# Side-chain changes in a nanobody against CheW

The target is the chemotaxis protein CheW from Bacillota: MAERQYVIFKLCGEEYGVAIQHVQEITEYKQATSVPNVPDFIEGIINLRGNITPIVSLKKKFNLQEKEIKESNRIIIINLMDKQVGFIVDDASQVLTMDEKQIENPPELLTGIERQYIIGIGKVDEKIIILLDLEKILTEKEKQEIQAM

The starting nanobody is: EVQLVESGGGVVQPGGSLRLSCAASGFTVGSSFMYWYRQAAGIERELIASILDDGTIFYVDSVKGRFTISRDNSENTMYLQMNSLRAEDTGLYYCARFGPAEDGGRPILAAYRKYWGQGTLVTVSS

Co-folded model of the target and the binder:
Amino acid sequence: MAERQYVIFKLCGEEYGVAIQHVQEITEYKQATSVPNVPDFIEGIINLRGNITPIVSLKKKFNLQEKEIKESNRIIIINLMDKQVGFIVDDASQVLTMDEKQIENPPELLTGIERQYIIGIGKVDEKIIILLDLEKILTEKEKQEIQAM
Amino acid sequence: EVQLVESGGGVVQPGGSLRLSCAASGFTVGSSFMYWYRQAAGIERELIASILDDGTIFYVDSVKGRFTISRDNSENTMYLQMNSLRAEDTGLYYCARFGPAEDGGRPILAAYRKYWGQGTLVTVSS
Repeated sequence: MAERQYVIFKLCGEEYGVAIQHVQEITEYKQATSVPNVPDFIEGIINLRGNITPIVSLKKKFNLQEKEIKESNRIIIINLMDKQVGFIVDDASQVLTMDEKQIENPPELLTGIERQYIIGIGKVDEKIIILLDLEKILTEKEKQEIQAM
Repeated sequence: EVQLVESGGGVVQPGGSLRLSCAASGFTVGSSFMYWYRQAAGIERELIASILDDGTIFYVDSVKGRFTISRDNSENTMYLQMNSLRAEDTGLYYCARFGPAEDGGRPILAAYRKYWGQGTLVTVSS
């Protein structure tokens, strides 16, 4: 891993990290406008300062239990092939620095698909942080569909 | 208004040195998350170095030992000293800041954006 700084976010009480290199913006939750005929995990689109930005539910993508949207919810915006994509998270409050020695390979018990986008397990101060590559969460087909939106 | 202006790029021979500057206004460099990125032709911008608000410094492996990031809070300026330059270091170099749209620091990331300079071109050629 070339980067050592991660934005830390929560999904269903668990902590995740995404490399700060790819994060363009973290913003307050904004309800997406629904778009017909898209995968269930695509919540829709928002208008972010003139940019039409597709919004992905990580809870739906990961088959996690959905809960009521709260004021603490955030959208993490990354750039994906010259287009911004937003990911809904429960909270995004920290940037942490991790040494490669604090990062372990993902457990073998994870499914094969999850191994593609889970790049490691960070251990910081008795916390376990699941490190994600948000660009790999979407299949190439899904990326093409988002770019067409 | 947050502004970042890079300077110091130019043409240099392999093994040479350059010092890039990032002059900042609208925020304080010494209390911000600050970054250097570079972009070679046909490639995504890649993070190469960072200095956090607490002074913590990081480098990617490809530049470690050759590049030095620093800041001068009295001049509100970040620097990148680049030594032992190689042909693969050729590209546009951007400084960036990750922080709130309004000056005045927040303890959480409630509304943070990455702000970019316009870039300065570094060409390493024999």

The site centers on CheW's strand from Gln24 to Glu28 and the helical turn before it, which includes Ile20 and Gln21. The nanobody's CDR3 loop runs along that strand, while CDR1 and CDR2 reach target Gln5, Val95 and Thr97. Residues are numbered sequentially along each chain, without an antibody numbering scheme. All structures and effects on binding are a prediction model's plausible guesses, and none has been measured.

1. Combining p.Phe98Met and p.Ile108Thr is expected to reduce affinity relative to the starting design. Binder Phe98 originally rests on a hydrophobic patch of target Ile20, Val23 and Ile26, and binder Ile108 meets target Ser93. The variant has no reliable placement on CheW. Lost nonpolar packing may be why, but either change could be responsible.

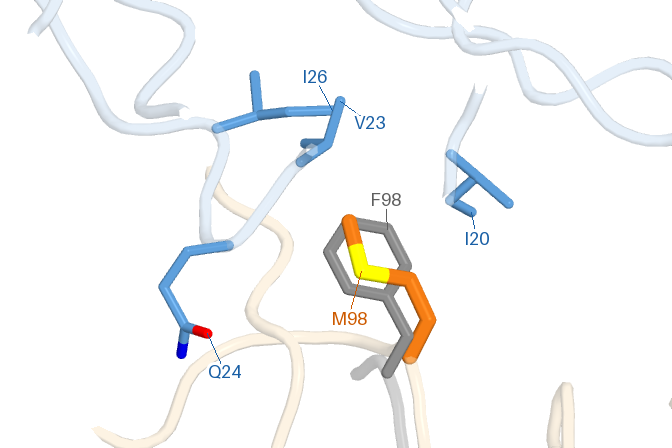
The p.Phe98Met change, with the old side chain gray, the new one orange, and target Ile20, Val23, Gln24 and Ile26 blue. These views use one predicted model apiece and draw its polar contacts as dashes; the text goes by what most predictions agree on, which may be fewer bonds.

2. With p.Ser50Leu and p.Tyr112Lys, the nanobody ranks far lower. In the starting design, Ser50 hydrogen-bonds to target Gln5, and Tyr112 pairs its backbone with that of target Ile26. Leucine removes a hydroxyl and adds bulk, while lysine replaces a ring with a charge. The modelled complex is too uncertain to separate their effects.

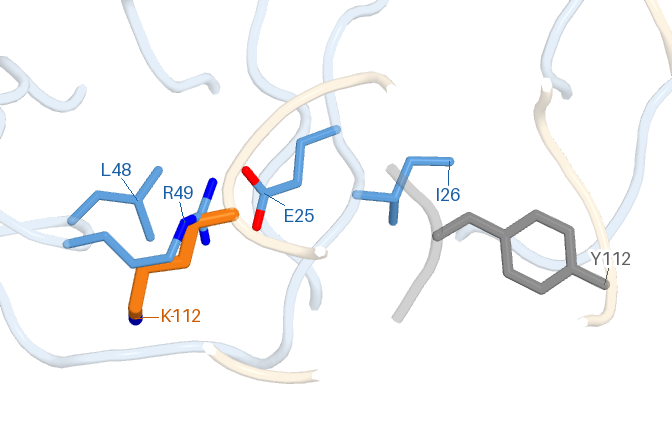
The p.Tyr112Lys change, overlaid on the earlier pose, near target Glu25, Ile26, Leu48 and Arg49.

3. On its own, p.Ser50His is strongly disfavored by the calculation. Histidine could in principle replace serine's hydrogen bond to target Gln5, yet no dependable binding arrangement emerges. Its ring may need more room than this position offers.

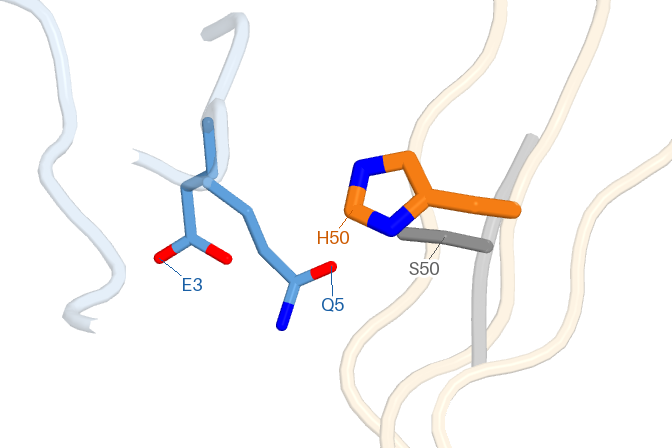
The p.Ser50His change beside target Glu3 and Gln5.

4. The p.Ser50Arg variant ranks far lower too, and cannot be placed with confidence. Leucine, histidine and arginine differ in chemistry but are all larger than serine, which suggests crowding near target Gln5. The starting design remains the current lead.

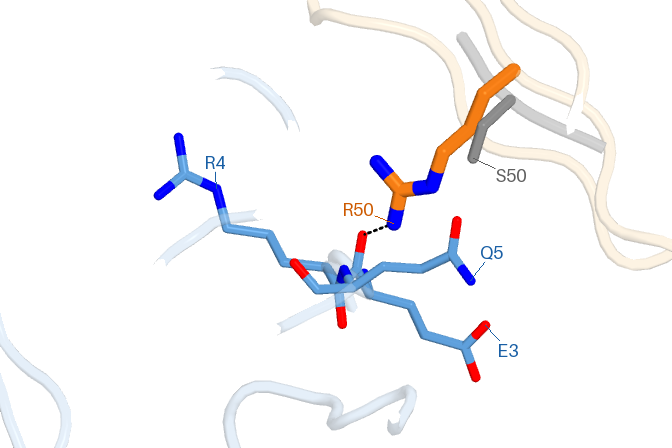
The p.Ser50Arg change beside target Glu3, Arg4 and Gln5.

5. Together, p.Arg106Gly, p.Ile108Asn, p.Ala110Gly and p.Lys114Arg are expected to reduce affinity. Binder Arg114 keeps lysine's hydrogen bonds to target Ile20, Val23 and Gln24 but loses the one to Gln21, and binder position 108 leaves target Ser93. A new salt bridge from binder Arg113 to target Glu25 apparently does not compensate. The glycines contribute little contact and may loosen the loop.

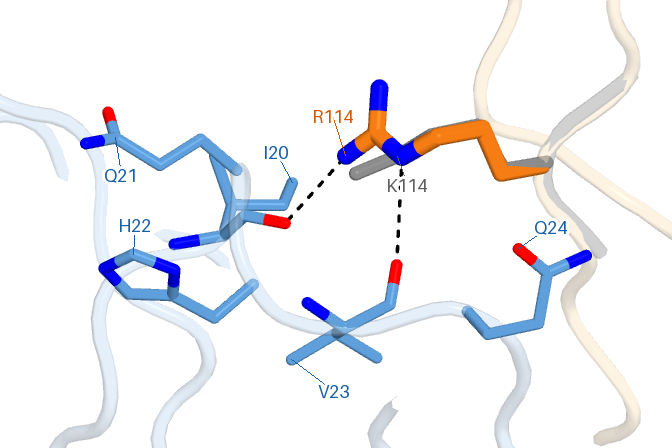
The p.Lys114Arg change against target Ile20 through Gln24.

6. The single change p.Ala110Ser ranks higher and becomes the current lead. Alanine only grazes the target, whereas serine hydrogen-bonds to target Arg74 through both its side chain and its backbone. Binder Arg113 also gains the salt bridge to target Glu25. These additions plausibly outweigh small losses elsewhere, such as binder Leu109's contact with target Ser93.

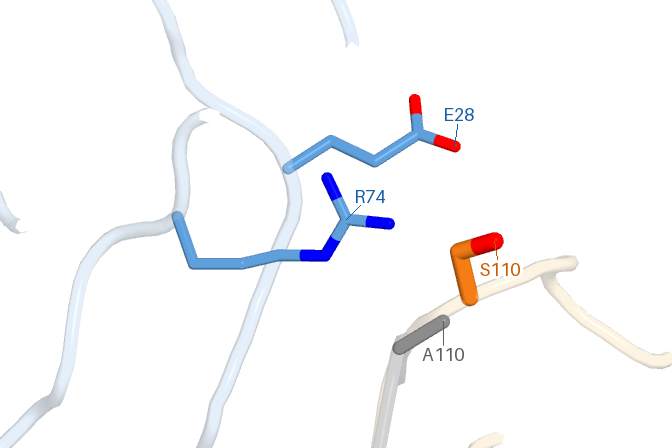
The p.Ala110Ser change near target Glu28 and Arg74.

7. Adding p.Phe58Ser leaves predicted affinity about the same. In the current lead, the phenyl ring lies against target Glu3. Serine keeps that contact and adds a hydrogen bond, while binder Asp61 bonds to the backbone of target Ala2. This looks like an even trade, and it is not carried forward.

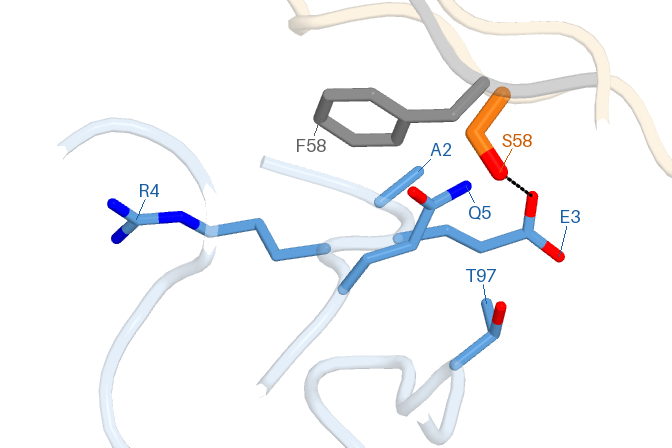
The p.Phe58Ser change with target Ala2 through Gln5 and Thr97.

8. The calculation strongly disfavors the set p.Tyr35Ala, p.Leu52Thr, p.Asp103Leu and p.Tyr112Trp. Binder Tyr35 normally hydrogen-bonds to target Gln5 and touches Ile20, and binder Leu52 also leans on that glutamine. Shrinking both could strip away support there. However, the variant finds no convincing position, and the other changes may contribute.

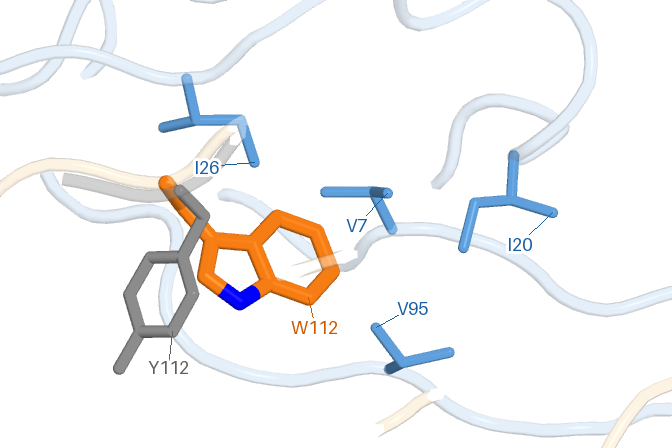
The p.Tyr112Trp change with target Val7, Ile20, Ile26 and Val95.

9. A variant carrying p.Phe33Ile, p.Phe58Lys, p.Ala111His and p.Lys114Asn ranks far lower. It gains a salt bridge from binder Lys58 to target Glu3 and a hydrogen bond from binder His111 to target Glu25. Meanwhile, position 33 stops packing against target Val95, position 114 loses a hydrogen bond to target Gln24, and binder Tyr37 loses its bond to target Gln21. The losses seem to matter more.

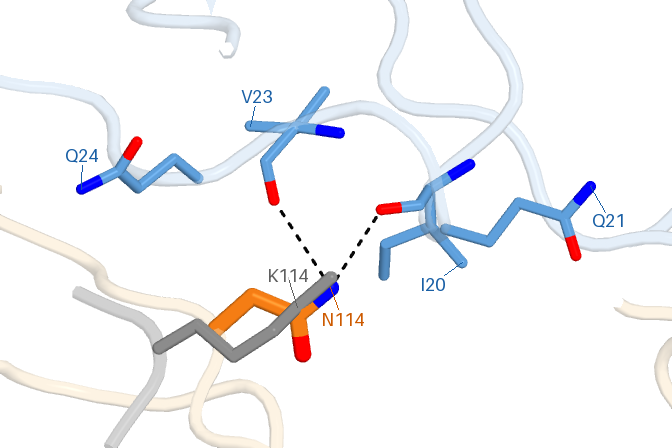
The p.Lys114Asn change beside target Ile20, Gln21, Val23 and Gln24.

10. Pairing p.Ala111Val with p.Tyr112Gln is expected to enhance affinity, and both join the current lead. Valine packs against target Glu25 and Thr27, where alanine made little contact. Glutamine preserves the backbone bond to target Ile26 and adds packing there. A closer fit along the strand may explain the gain. Binder Ser110 switches its hydrogen bonding from target Arg74 to Glu28, and binder Ser50 loses its bond to target Gln5, so that bond appears dispensable.

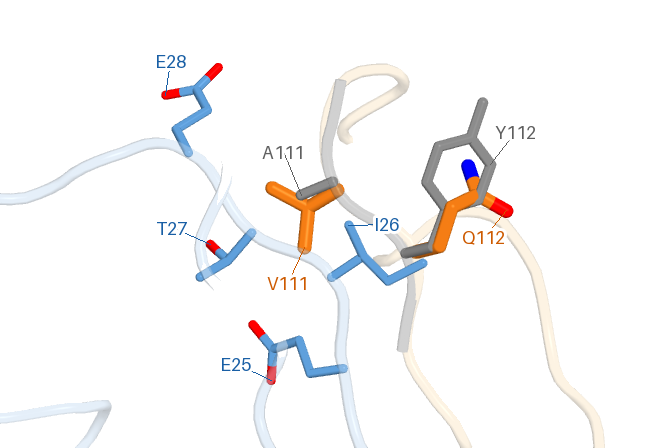
The p.Ala111Val and p.Tyr112Gln changes along target Glu25 through Glu28.

11. With p.Gln112Ile and p.Arg113Asn, predicted affinity falls sharply, and the model gives no trustworthy complex. Binder Arg113 had packed against target Glu25 and Arg49, forming a salt bridge with the glutamate. Short, neutral asparagine cannot supply that bridge, though isoleucine might also disturb the neighboring backbone pairing.

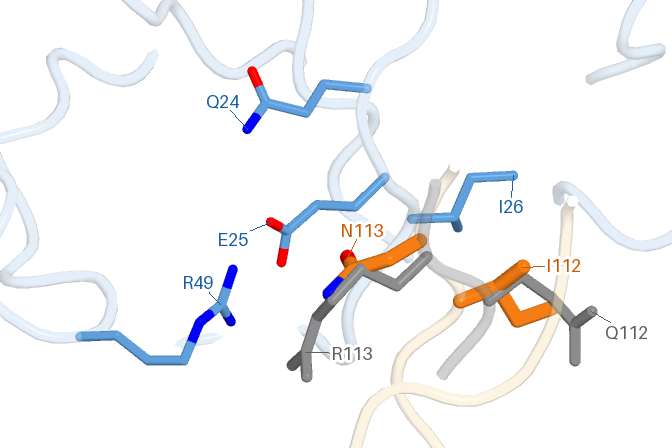
The p.Arg113Asn and p.Gln112Ile changes near target Gln24, Glu25, Ile26 and Arg49.

12. The combination of p.Leu52Arg, p.Phe58Ser, p.Gln112Phe and p.Lys114Arg ranks far lower. Binder Arg114 reproduces lysine's contacts, and binder Arg52 adds a hydrogen bond to target Thr97. Position 58 shifts from target Thr97 to Glu3, while position 112 keeps only its backbone bond to target Ile26. These modest differences do not explain so large a drop.

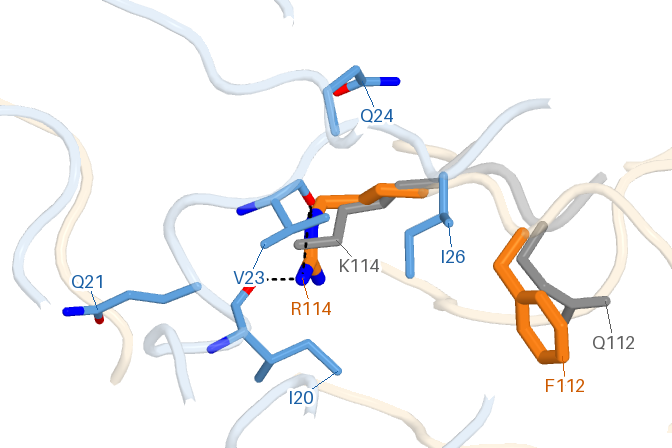
The p.Lys114Arg and p.Gln112Phe changes with target Ile20, Gln21, Val23, Gln24 and Ile26.

13. Introducing p.Phe98Gln, p.Ser110Asp, p.Gln112Leu and p.Arg113Tyr is expected to reduce affinity greatly. No reliable pose results, so the old contacts are the only guide. Glutamine brings a polar group to the hydrophobic patch, aspartate puts negative charge near target Glu28, and tyrosine cannot form a salt bridge with target Glu25. Any of these could hurt.

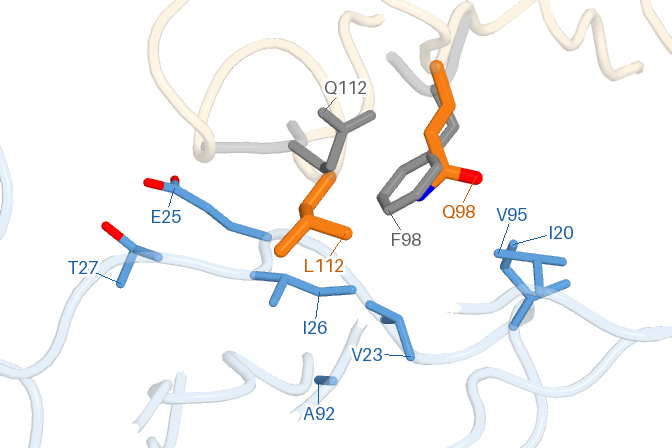
The p.Gln112Leu and p.Phe98Gln changes, overlaid on the earlier pose, with target residues including Ile20, Val23, Glu25 and Ile26.

14. The pair p.Phe58Ala and p.Val111Tyr is strongly disfavored by the calculation. Alanine gives up packing against target Thr97. Tyrosine trades valine's contacts with target Glu25 and Thr27 for packing and a hydrogen bond at Glu28, while binder Ser110 loses its own bond to that glutamate. The ring may be too large for valine's place, but its effect is not isolated.

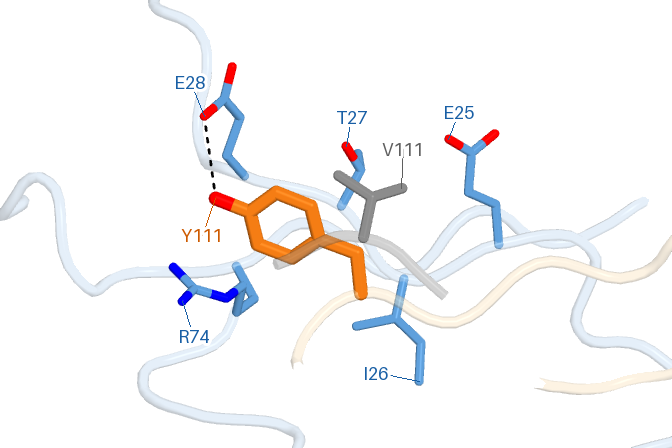
The p.Val111Tyr change beside target Glu25 through Glu28 and Arg74.

15. A variant with p.Phe58Gln and p.Phe98Ser ranks far lower, with no well-defined placement. It removes the rings that met target Thr97 and the patch around target Ile20. Since position 58 tolerated serine earlier, the loss of binder Phe98 is the likelier cause.

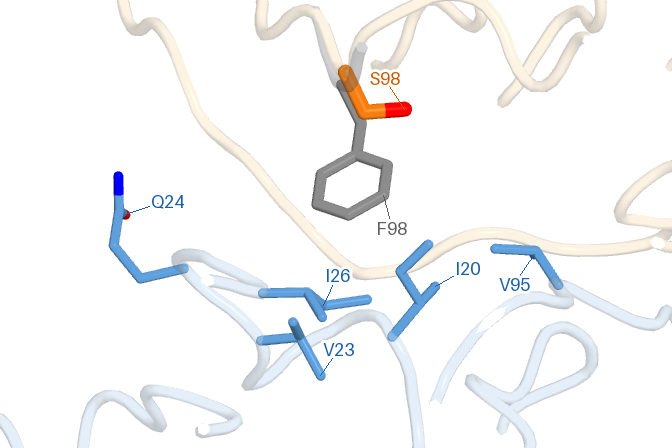
The p.Phe98Ser change, overlaid on the earlier pose, with target Ile20, Val23, Gln24, Ile26 and Val95.

16. The calculation favors p.Phe58Leu, p.Leu109Pro, p.Ser110Phe and p.Gln112Tyr together, making this the current lead. Binder Leu58 touches both Glu3 and Thr97 on the target. Binder Phe110 leaves target Glu28 to lie against Arg74 and hydrogen-bond to it through the backbone, and aromatic rings often suit arginine's flat charged group. Binder Pro109, like the leucine before it, has no persistent target contact but may stiffen the loop. The restored Tyr112 keeps the backbone bond to target Ile26. No single change can take the credit.

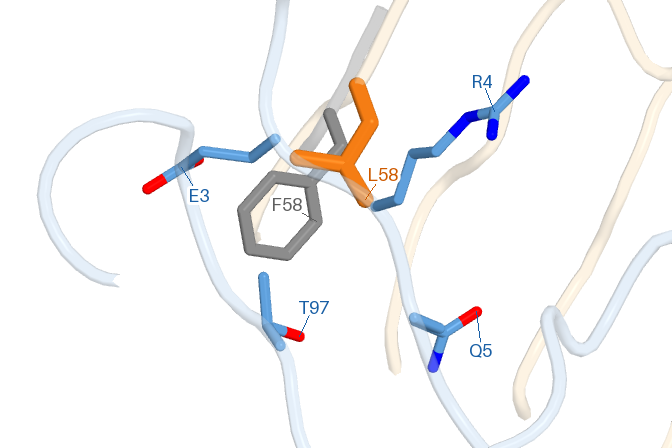
The p.Phe58Leu change near target Glu3, Arg4, Gln5 and Thr97.

17. Alone, p.Arg113Ser is expected to reduce affinity substantially. Serine only brushes target Gln24 and Glu25, losing arginine's salt bridge and packing, and binder Val111 also loses contact with target Glu25. Arginine's reach and charge appear to outweigh any repulsion from nearby target Arg49.

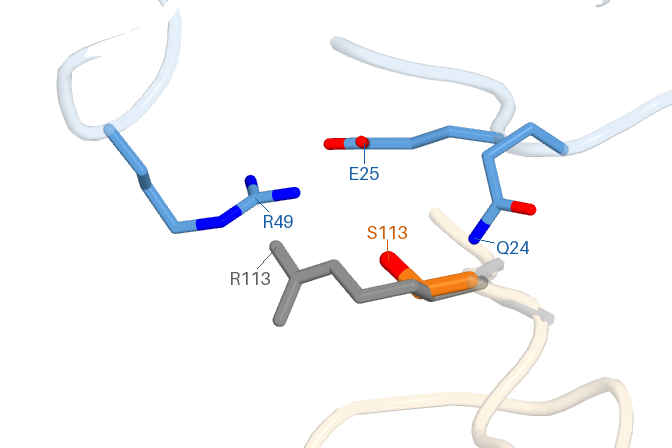
The p.Arg113Ser change beside target Gln24, Glu25 and Arg49.

18. The p.Phe98Leu variant ranks far lower. Leucine still reaches target Ile20 but no longer covers Val23 or Ile26, and binder Tyr35 loses packing against target Gln5. Hydrophobicity alone seems insufficient here, and the patch probably needs the breadth of the ring.

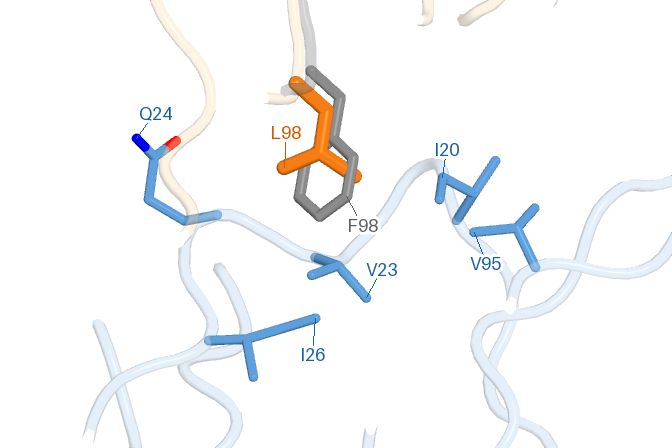
The p.Phe98Leu change with target Ile20, Val23, Gln24, Ile26 and Val95.

The best design overall is variant 16, which ranks far above the start and has a confidently predicted interface. Its net changes are p.Phe58Leu, p.Leu109Pro, p.Ala110Phe and p.Ala111Val.

Its sequence is: EVQLVESGGGVVQPGGSLRLSCAASGFTVGSSFMYWYRQAAGIERELIASILDDGTILYVDSVKGRFTISRDNSENTMYLQMNSLRAEDTGLYYCARFGPAEDGGRPIPFVYRKYWGQGTLVTVSS

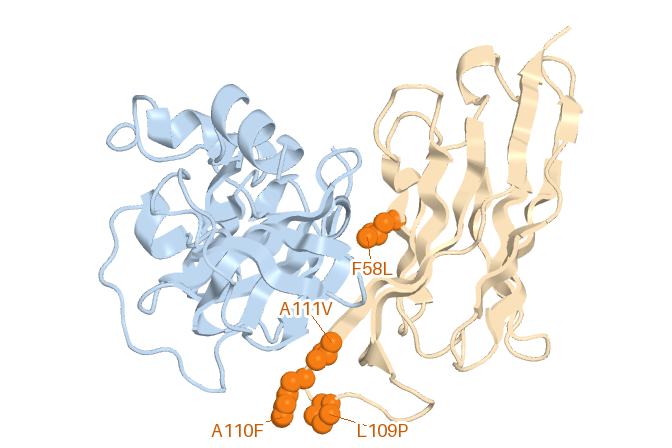
The final complex, with CheW pale blue, the nanobody pale orange, and side chains that differ from the start as orange spheres.

Against this face of CheW, the predictions favor a CDR3 that follows the target strand closely. The clearest side-chain preferences, backed by single changes, are a broad aromatic Phe98 over target Ile20, Val23 and Ile26, a long, positive Arg113 at target Glu25, and a small residue at binder position 50. Binder positions 112 and 114 pair with the target backbone, with tyrosine or glutamine at the former and lysine at the latter in every lead. Binder Phe33, Tyr35 and Leu52 cover target Val95, Ile20 and Gln5, although they are only changed in combinations.

The favored designs also engage target Arg74 or Glu28 through serine or phenylalanine at binder position 110, and the best place a compact valine at 111. Position 58 is more permissive, accepting phenylalanine, serine or leucine. The predictions argue against enlarging position 50, shrinking 98 or 113, and giving up established packing for new polar contacts.